Antibody Fv design against a Longimicrobium XRE-family regulator

The target was a Longimicrobium transcriptional regulator with an XRE-family helix-turn-helix domain, and the sequence used may cover just one domain of the protein.

Target sequence: MARYDPDPPFGAVLRRLRTDRRFTIEEAAQRGGVTANYLGDVERGQRNPTMKVVARILAGLQVSWTQFAELLDNSPEQKAP

Starting Fv, heavy and light chains: VH: DVQLQESGPSLVKPSQTLSLTCSVTGDSITSDKWSWIRKFPGNRLEYMGYVSQSGSTFYNPSLKSRISITRDTSKNQYYLDLNSVTTEDTATYYCANRHPGYWGQGTLVTVSA VL: DIVLTQSPATLSVTPGNSVSLSCRASQSVFMLLHWYQQKSHESPRLLIKAVTYRESGIPSRFSGSGSGTDFTLSINSVETEDFGMYFCQQTLNKLWTFGGGTKLEIK

Folding the sequences together gives this model.
Amino acid sequence: MARYDPDPPFGAVLRRLRTDRRFTIEEAAQRGGVTANYLGDVERGQRNPTMKVVARILAGLQVSWTQFAELLDNSPEQKAP
Amino acid sequence: DVQLQESGPSLVKPSQTLSLTCSVTGDSITSDKWSWIRKFPGNRLEYMGYVSQSGSTFYNPSLKSRISITRDTSKNQYYLDLNSVTTEDTATYYCANRHPGYWGQGTLVTVSA
Amino acid sequence: DIVLTQSPATLSVTPGNSVSLSCRASQSVFMLLHWYQQKSHESPRLLIKAVTYRESGIPSRFSGSGSGTDFTLSINSVETEDFGMYFCQQTLNKLWTFGGGTKLEIK
Repeated sequence: MARYDPDPPFGAVLRRLRTDRRFTIEEAAQRGGVTANYLGDVERGQRNPTMKVVARILAGLQVSWTQFAELLDNSPEQKAP
Repeated sequence: DVQLQESGPSLVKPSQTLSLTCSVTGDSITSDKWSWIRKFPGNRLEYMGYVSQSGSTFYNPSLKSRISITRDTSKNQYYLDLNSVTTEDTATYYCANRHPGYWGQGTLVTVSA
Repeated sequence: DIVLTQSPATLSVTPGNSVSLSCRASQSVFMLLHWYQQKSHESPRLLIKAVTYRESGIPSRFSGSGSGTDFTLSINSVETEDFGMYFCQQTLNKLWTFGGGTKLEIK
């Protein structure tokens, strides 16, 4: 049970990492061992992924935890959809 | 290299406003989030809040009614105002960005009658 | 608030021996946990970012481990310049929080 309030939202950072690497949701989901619907929900902030799931997604995108942390710390504020 | 330097009074009386300036060199303050953090006697660290790239702010809920963080992009400075201080606000105040490891040298502010 | 609990509060060690410092989070912070050293009259110095990544210039005798809620900073063969305060910090949330610190002192 992860209750967290990142800035920007956790899923927005994952989406940015994915799109910067030019993966579709389908490709990134396959590489991370999740469904495309699940990854889409995570990116929209509608699911709180476990650490294991986040680790798999990051590994599939070839992203280190420090790269993830830096984007989470410094990404511009995201507008609500 | 990003460098941060705090400046302001070292002594403030109870009920007054504590006002500090952080001067940033080596980066534009509009390209990052910029924070204030304080360390109390006894080594407890408290995150106070930040001003974002867009100028929006986040404040520690424990301080929300008393704190203001603002900036002047033309001077590449950002500011802390903490209203209605008491002796419990005595601390070393640091400016910092939101990347771990980028802290100013700190300035001790004593709140005393 | 995410509470970080460091233990022990004080750790006395003879130089040359090894120590481990504990940081426990009240909820998972994933790998977004960092370690700082602070000596008297200095700003905190980042040692380790994201649990395991040593900052440039940090000696290899410092290492970090853990994940989720349980984290450890290890110092192998403590040297005299290592004495001081050590803090953990989480950066998962907008409200950063820090541990209460461990003072490493000479035995």

The site took in the target's helical residues F10, M51, V54, W65, T66, F68, A69, E70 and L72 to N74, along with loop residues D5, D7, P8, P49, T50, S64 and S75 to E77. Antibody residues are marked heavy or light and numbered sequentially along each chain.

All structures and effects on binding described here came from prediction, not from laboratory measurement. Each variant was built on and compared with the baseline, the best design up to that point. The first baseline was the starting Fv, which could not be placed reliably on the target.

Variant 1. Heavy K33L, in CDR-H1, underperformed in silico. A long, positively charged side chain became a branched hydrophobic one, but neither design had a dependable binding mode, so no contact could explain the drop. The lysine was kept.

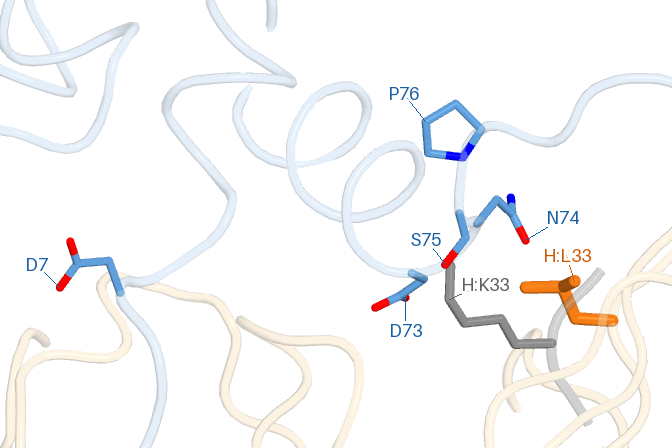
Heavy K33L near target D7 and D73 to P76, with the old side chain gray, the new one orange and target residues blue. Here and below, any dashes link polar atoms that lie close in one sampled model; the text follows the consensus of the predictions, so the two can differ.

Variant 2. With heavy K33Q, the design ranked lower. Glutamine removed the charge while keeping the ability to form hydrogen bonds. The placement of the Fv stayed uncertain, and the edit was dropped.

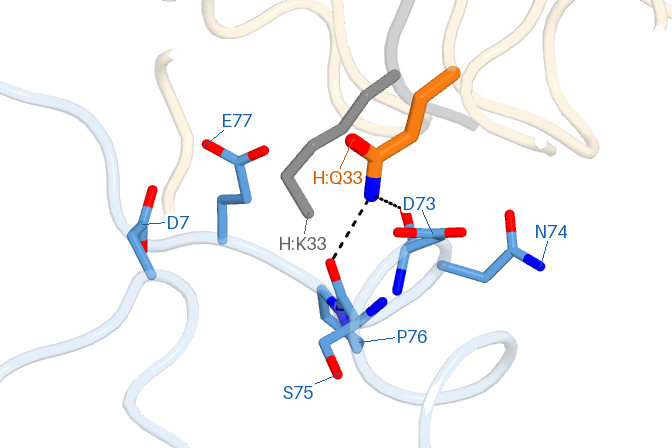
Heavy K33Q with target D7 and D73 to E77.

Variant 3. Light F30H, in CDR-L1, made the modelled interaction weaker. Histidine offered a smaller, more polar ring than phenylalanine, but there were no trustworthy contacts to compare. The baseline stood.

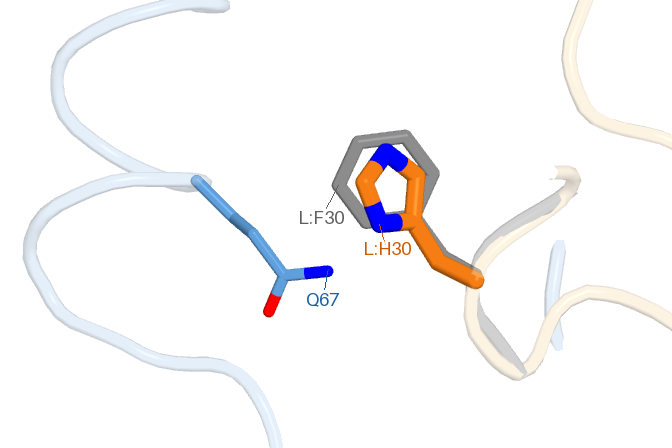
Light F30H near target Q67, with the old binder laid onto the new pose.

Variant 4. Light A50G, in CDR-L2, ranked below the baseline. It removed a methyl group and allowed the backbone more freedom. With the complex still ill-defined, the cause was unclear, and the alanine stayed.

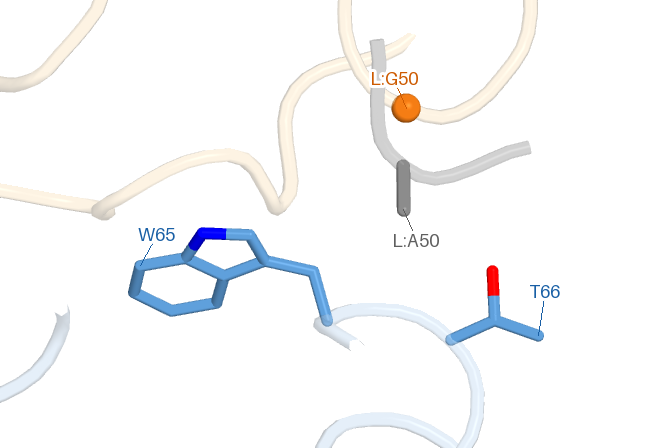
Light A50G with target W65 and T66.

Variant 5. Heavy K33Y also underperformed in silico and was discarded, again without a settled binding mode. Aliphatic, neutral polar and aromatic replacements had now all trailed lysine, suggesting that its charge or flexible reach was useful.

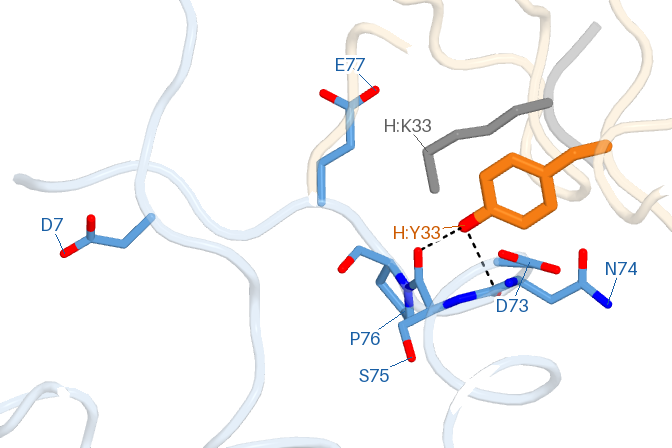
Heavy K33Y with target D7 and D73 to E77.

Variant 6. Heavy S31N and D32G were combined with light F30G and N93G, and the design ranked lower. The glycines stripped side chains from CDR-H1, CDR-L1 and CDR-L3, and the Fv still had no reliable placement. No single edit could be blamed, and none was kept.

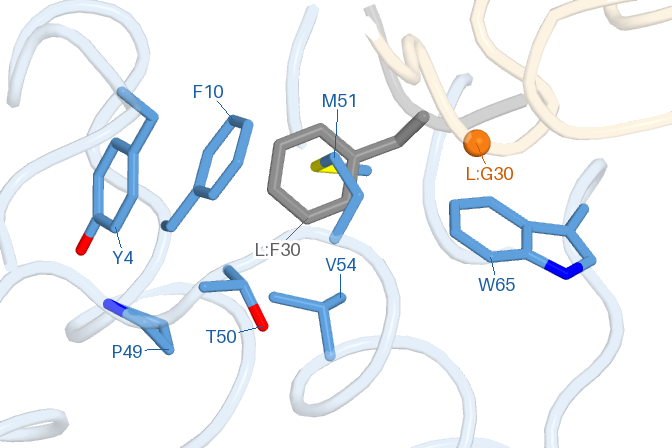
Light F30G with target Y4, F10, P49, T50, M51, V54 and W65.

Variant 7. With light F30M, the modelled interface improved. The Fv now adopted a well-defined position, with the methionine against target Y4, F10, M51, V54 and W65. A flexible, nonpolar side chain plausibly suited this hydrophobic patch, although the earlier uncertainty left it unclear why it beat phenylalanine. This became the baseline.

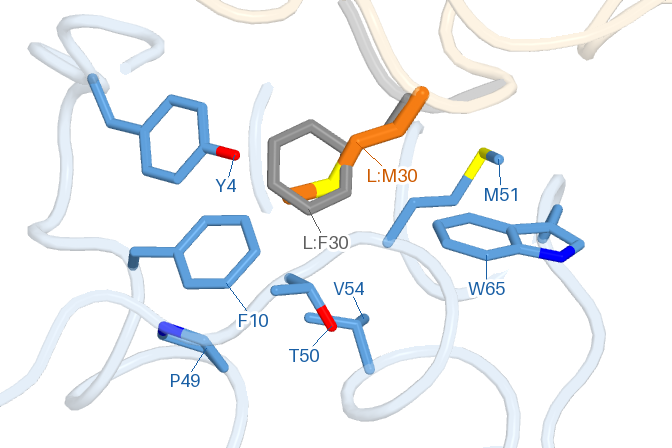
Light F30M with target Y4, F10, P49, T50, M51, V54 and W65.

Variant 8. Heavy D32T together with light Q27S, A50F and L92V ranked far lower, and the defined binding mode was lost. In the baseline, heavy D32 had hydrogen-bonded to target N74, and light Q27 to the backbone of target R3. Light A50 had rested against target W65 and T66, and light L92 against target Y4 and F10. Shorter side chains may have fallen out of reach, or the new ring may have crowded the target, but the effects could not be separated. All four edits were dropped.

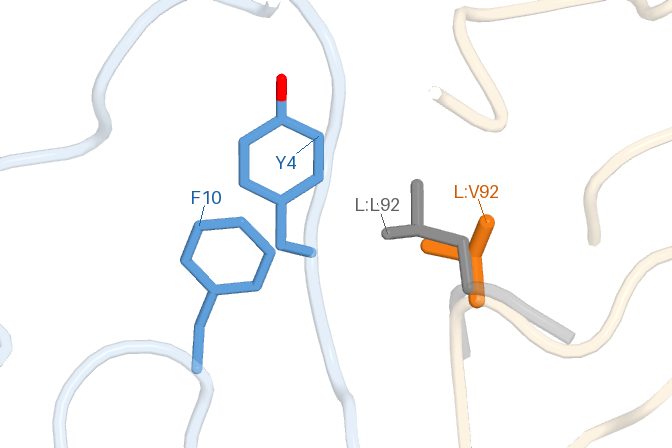
Light L92V with target Y4 and F10, the variant laid onto the earlier design's pose.

Variant 9. Light L32I, in CDR-L1, outperformed the baseline by a wide margin in silico. Leucine had touched target F68 and A69, and isoleucine kept these while also reaching W65 and L72. Since the two side chains are isomers, the gain probably came from shape, with branching nearer the backbone fitting this helical face better. Heavy D32 lost its packing against target N74, but the edit was carried forward.

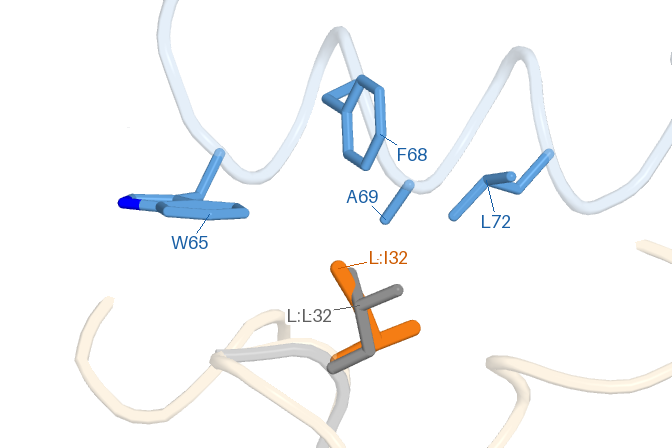
Light L32I with target W65, F68, A69 and L72.

Variant 10. Light L92F, in CDR-L3, made the modelled interface deteriorate sharply. Phenylalanine met target P8 and F10 just as leucine had, but light I32 lost contact with target F68. The larger ring may have disturbed the neighbouring fit without gaining a partner of its own. The leucine was retained.

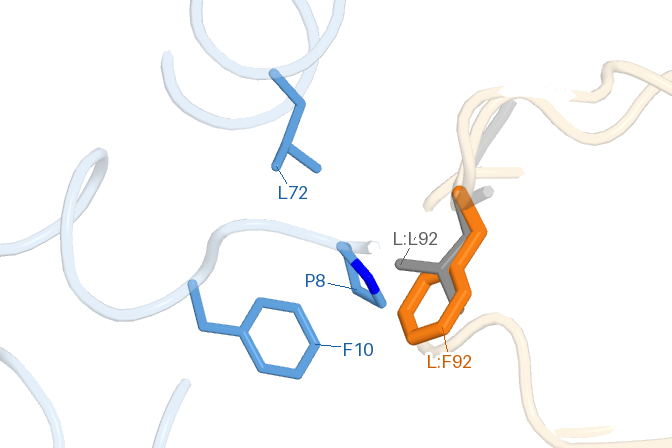
Light L92F with target P8, F10 and L72.

Variant 11. Heavy H99R, in CDR-H3, left the ranking essentially unchanged. Histidine had lain against target N74, whereas arginine only grazed it and formed no salt bridge with the nearby E70 or D73. That contact therefore seemed to contribute little. The baseline was kept.

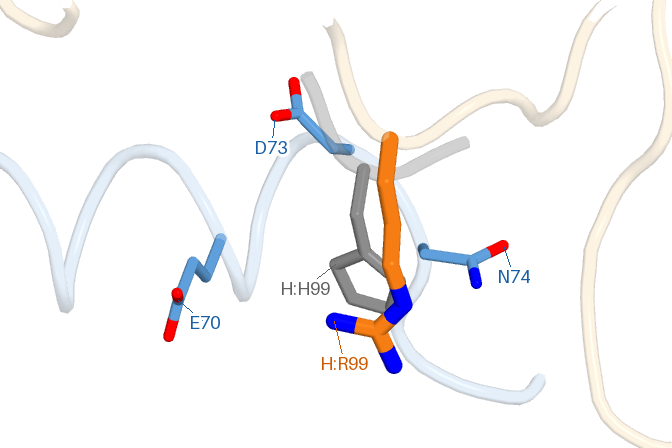
Heavy H99R with target E70, D73 and N74.

Variant 12. After light Y53I, in CDR-L2, the modelled interaction was much weaker. Tyrosine had packed against target T66, which isoleucine only brushed. Light I32 also lost target F68, and light A50 lost target W65. The broad ring probably helped seat the light chain on the helix, and it stayed in the design.

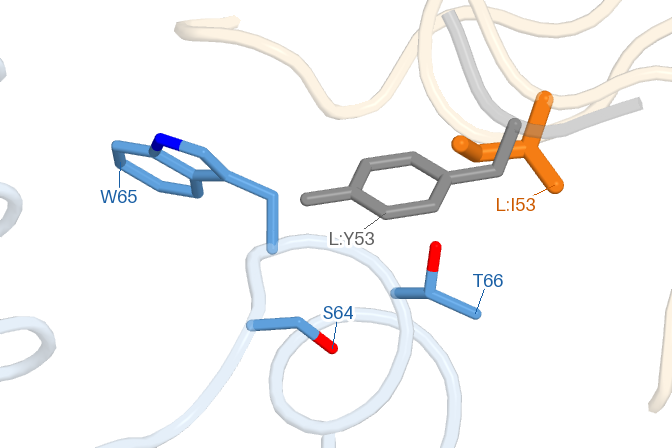
Light Y53I with target S64, W65 and T66.

Variant 13. Heavy H99N with light M30F, T52S and N93R ranked higher. The restored light F30 covered target F10, M51, V54 and W65, as methionine had, and added T50. Light R93 kept the asparagine's contact with target D7 and extended to P8, bringing positive charge to an acidic loop, though without a salt bridge. Heavy N99 only skimmed target E70, D73 and N74, where histidine had packed on N74, and light 52 had no steady contact either way. The credit could not be divided, and all four edits entered the baseline.

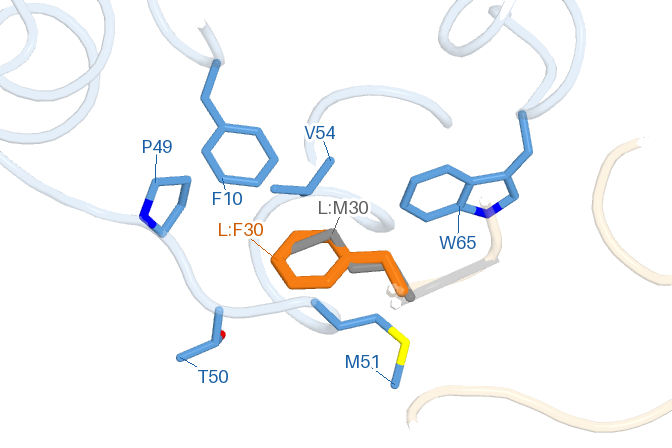
Light M30F with target F10, P49, T50, M51, V54 and W65.

Variant 14. Heavy S52I plus light F30L, Y53S and R93F made the modelled interface deteriorate. Light L30 no longer reached target T50 or V54, and light S53 lost target S64 and only grazed T66. Heavy I52 gave up the serine's faint contact with target E77, while light F93 kept target D7 and P8 and added M51. Elsewhere, light K49 gained a salt bridge to target D73, and light K94 a hydrogen bond to the backbone of target P6. However, the hydrogen bonds from heavy Q53 and S56 to target N74 and E77 disappeared, as did the contact of light I32 with target W65. The losses apparently outweighed the gains, and the whole set was rejected.

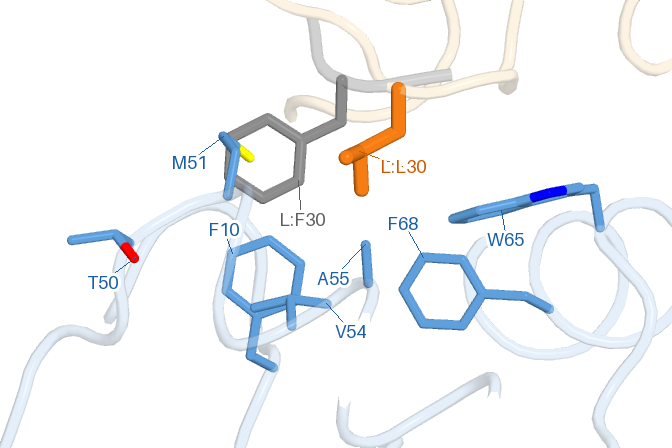
Light F30L with target F10, T50, M51, V54, A55, W65 and F68.

Variant 15. Light M31S, in CDR-L1, underperformed severely in silico. Methionine had lain against target W65, and with serine the Fv could no longer be placed reliably. A short, polar side chain presumably could not replace that hydrophobic cover on the tryptophan. The methionine was kept.

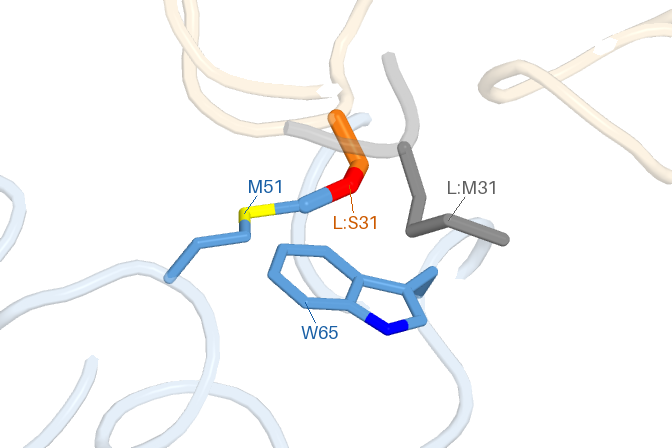
Light M31S with target M51 and W65.

The best design overall was variant 13, which ranked far above the start and had a confidently predicted interface. It carried heavy H99N and light L32I, T52S and N93R, with light 30 back at its original phenylalanine.

Final Fv: VH: DVQLQESGPSLVKPSQTLSLTCSVTGDSITSDKWSWIRKFPGNRLEYMGYVSQSGSTFYNPSLKSRISITRDTSKNQYYLDLNSVTTEDTATYYCANRNPGYWGQGTLVTVSA VL: DIVLTQSPATLSVTPGNSVSLSCRASQSVFMILHWYQQKSHESPRLLIKAVSYRESGIPSRFSGSGSGTDFTLSINSVETEDFGMYFCQQTLRKLWTFGGGTKLEIK

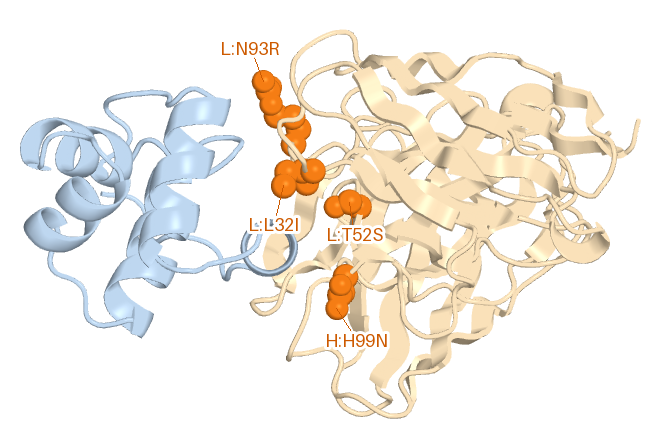
The whole final complex, with the target pale blue, the binder pale orange and the side chains that differ from the start as orange spheres.

The predictions favored a light chain that covered the target's hydrophobic surface around F10, M51, V54, W65, F68 and L72. CDR-L1 supplied the core, with phenylalanine or methionine at light 30, methionine at light 31 and isoleucine at light 32. Light A50 and the ring of light Y53 supported it along target S64 to T66, helped by framework K49, while light L92 fitted against target P8 and F10.

At the edges, the favored side chains were polar or basic. Light R93 and K94 met the target's acidic N-terminal loop, where K94 formed a salt bridge with D5. Heavy K33 and Q53 hydrogen-bonded to the backbone of target S75 and N74, respectively, and heavy S56 to target E77. Heavy 99 appeared more tolerant. The predictions argued against histidine at light 30, serine at light 31, glycine at light 50, isoleucine at light 53, phenylalanine at light 92, and neutral replacements for heavy K33.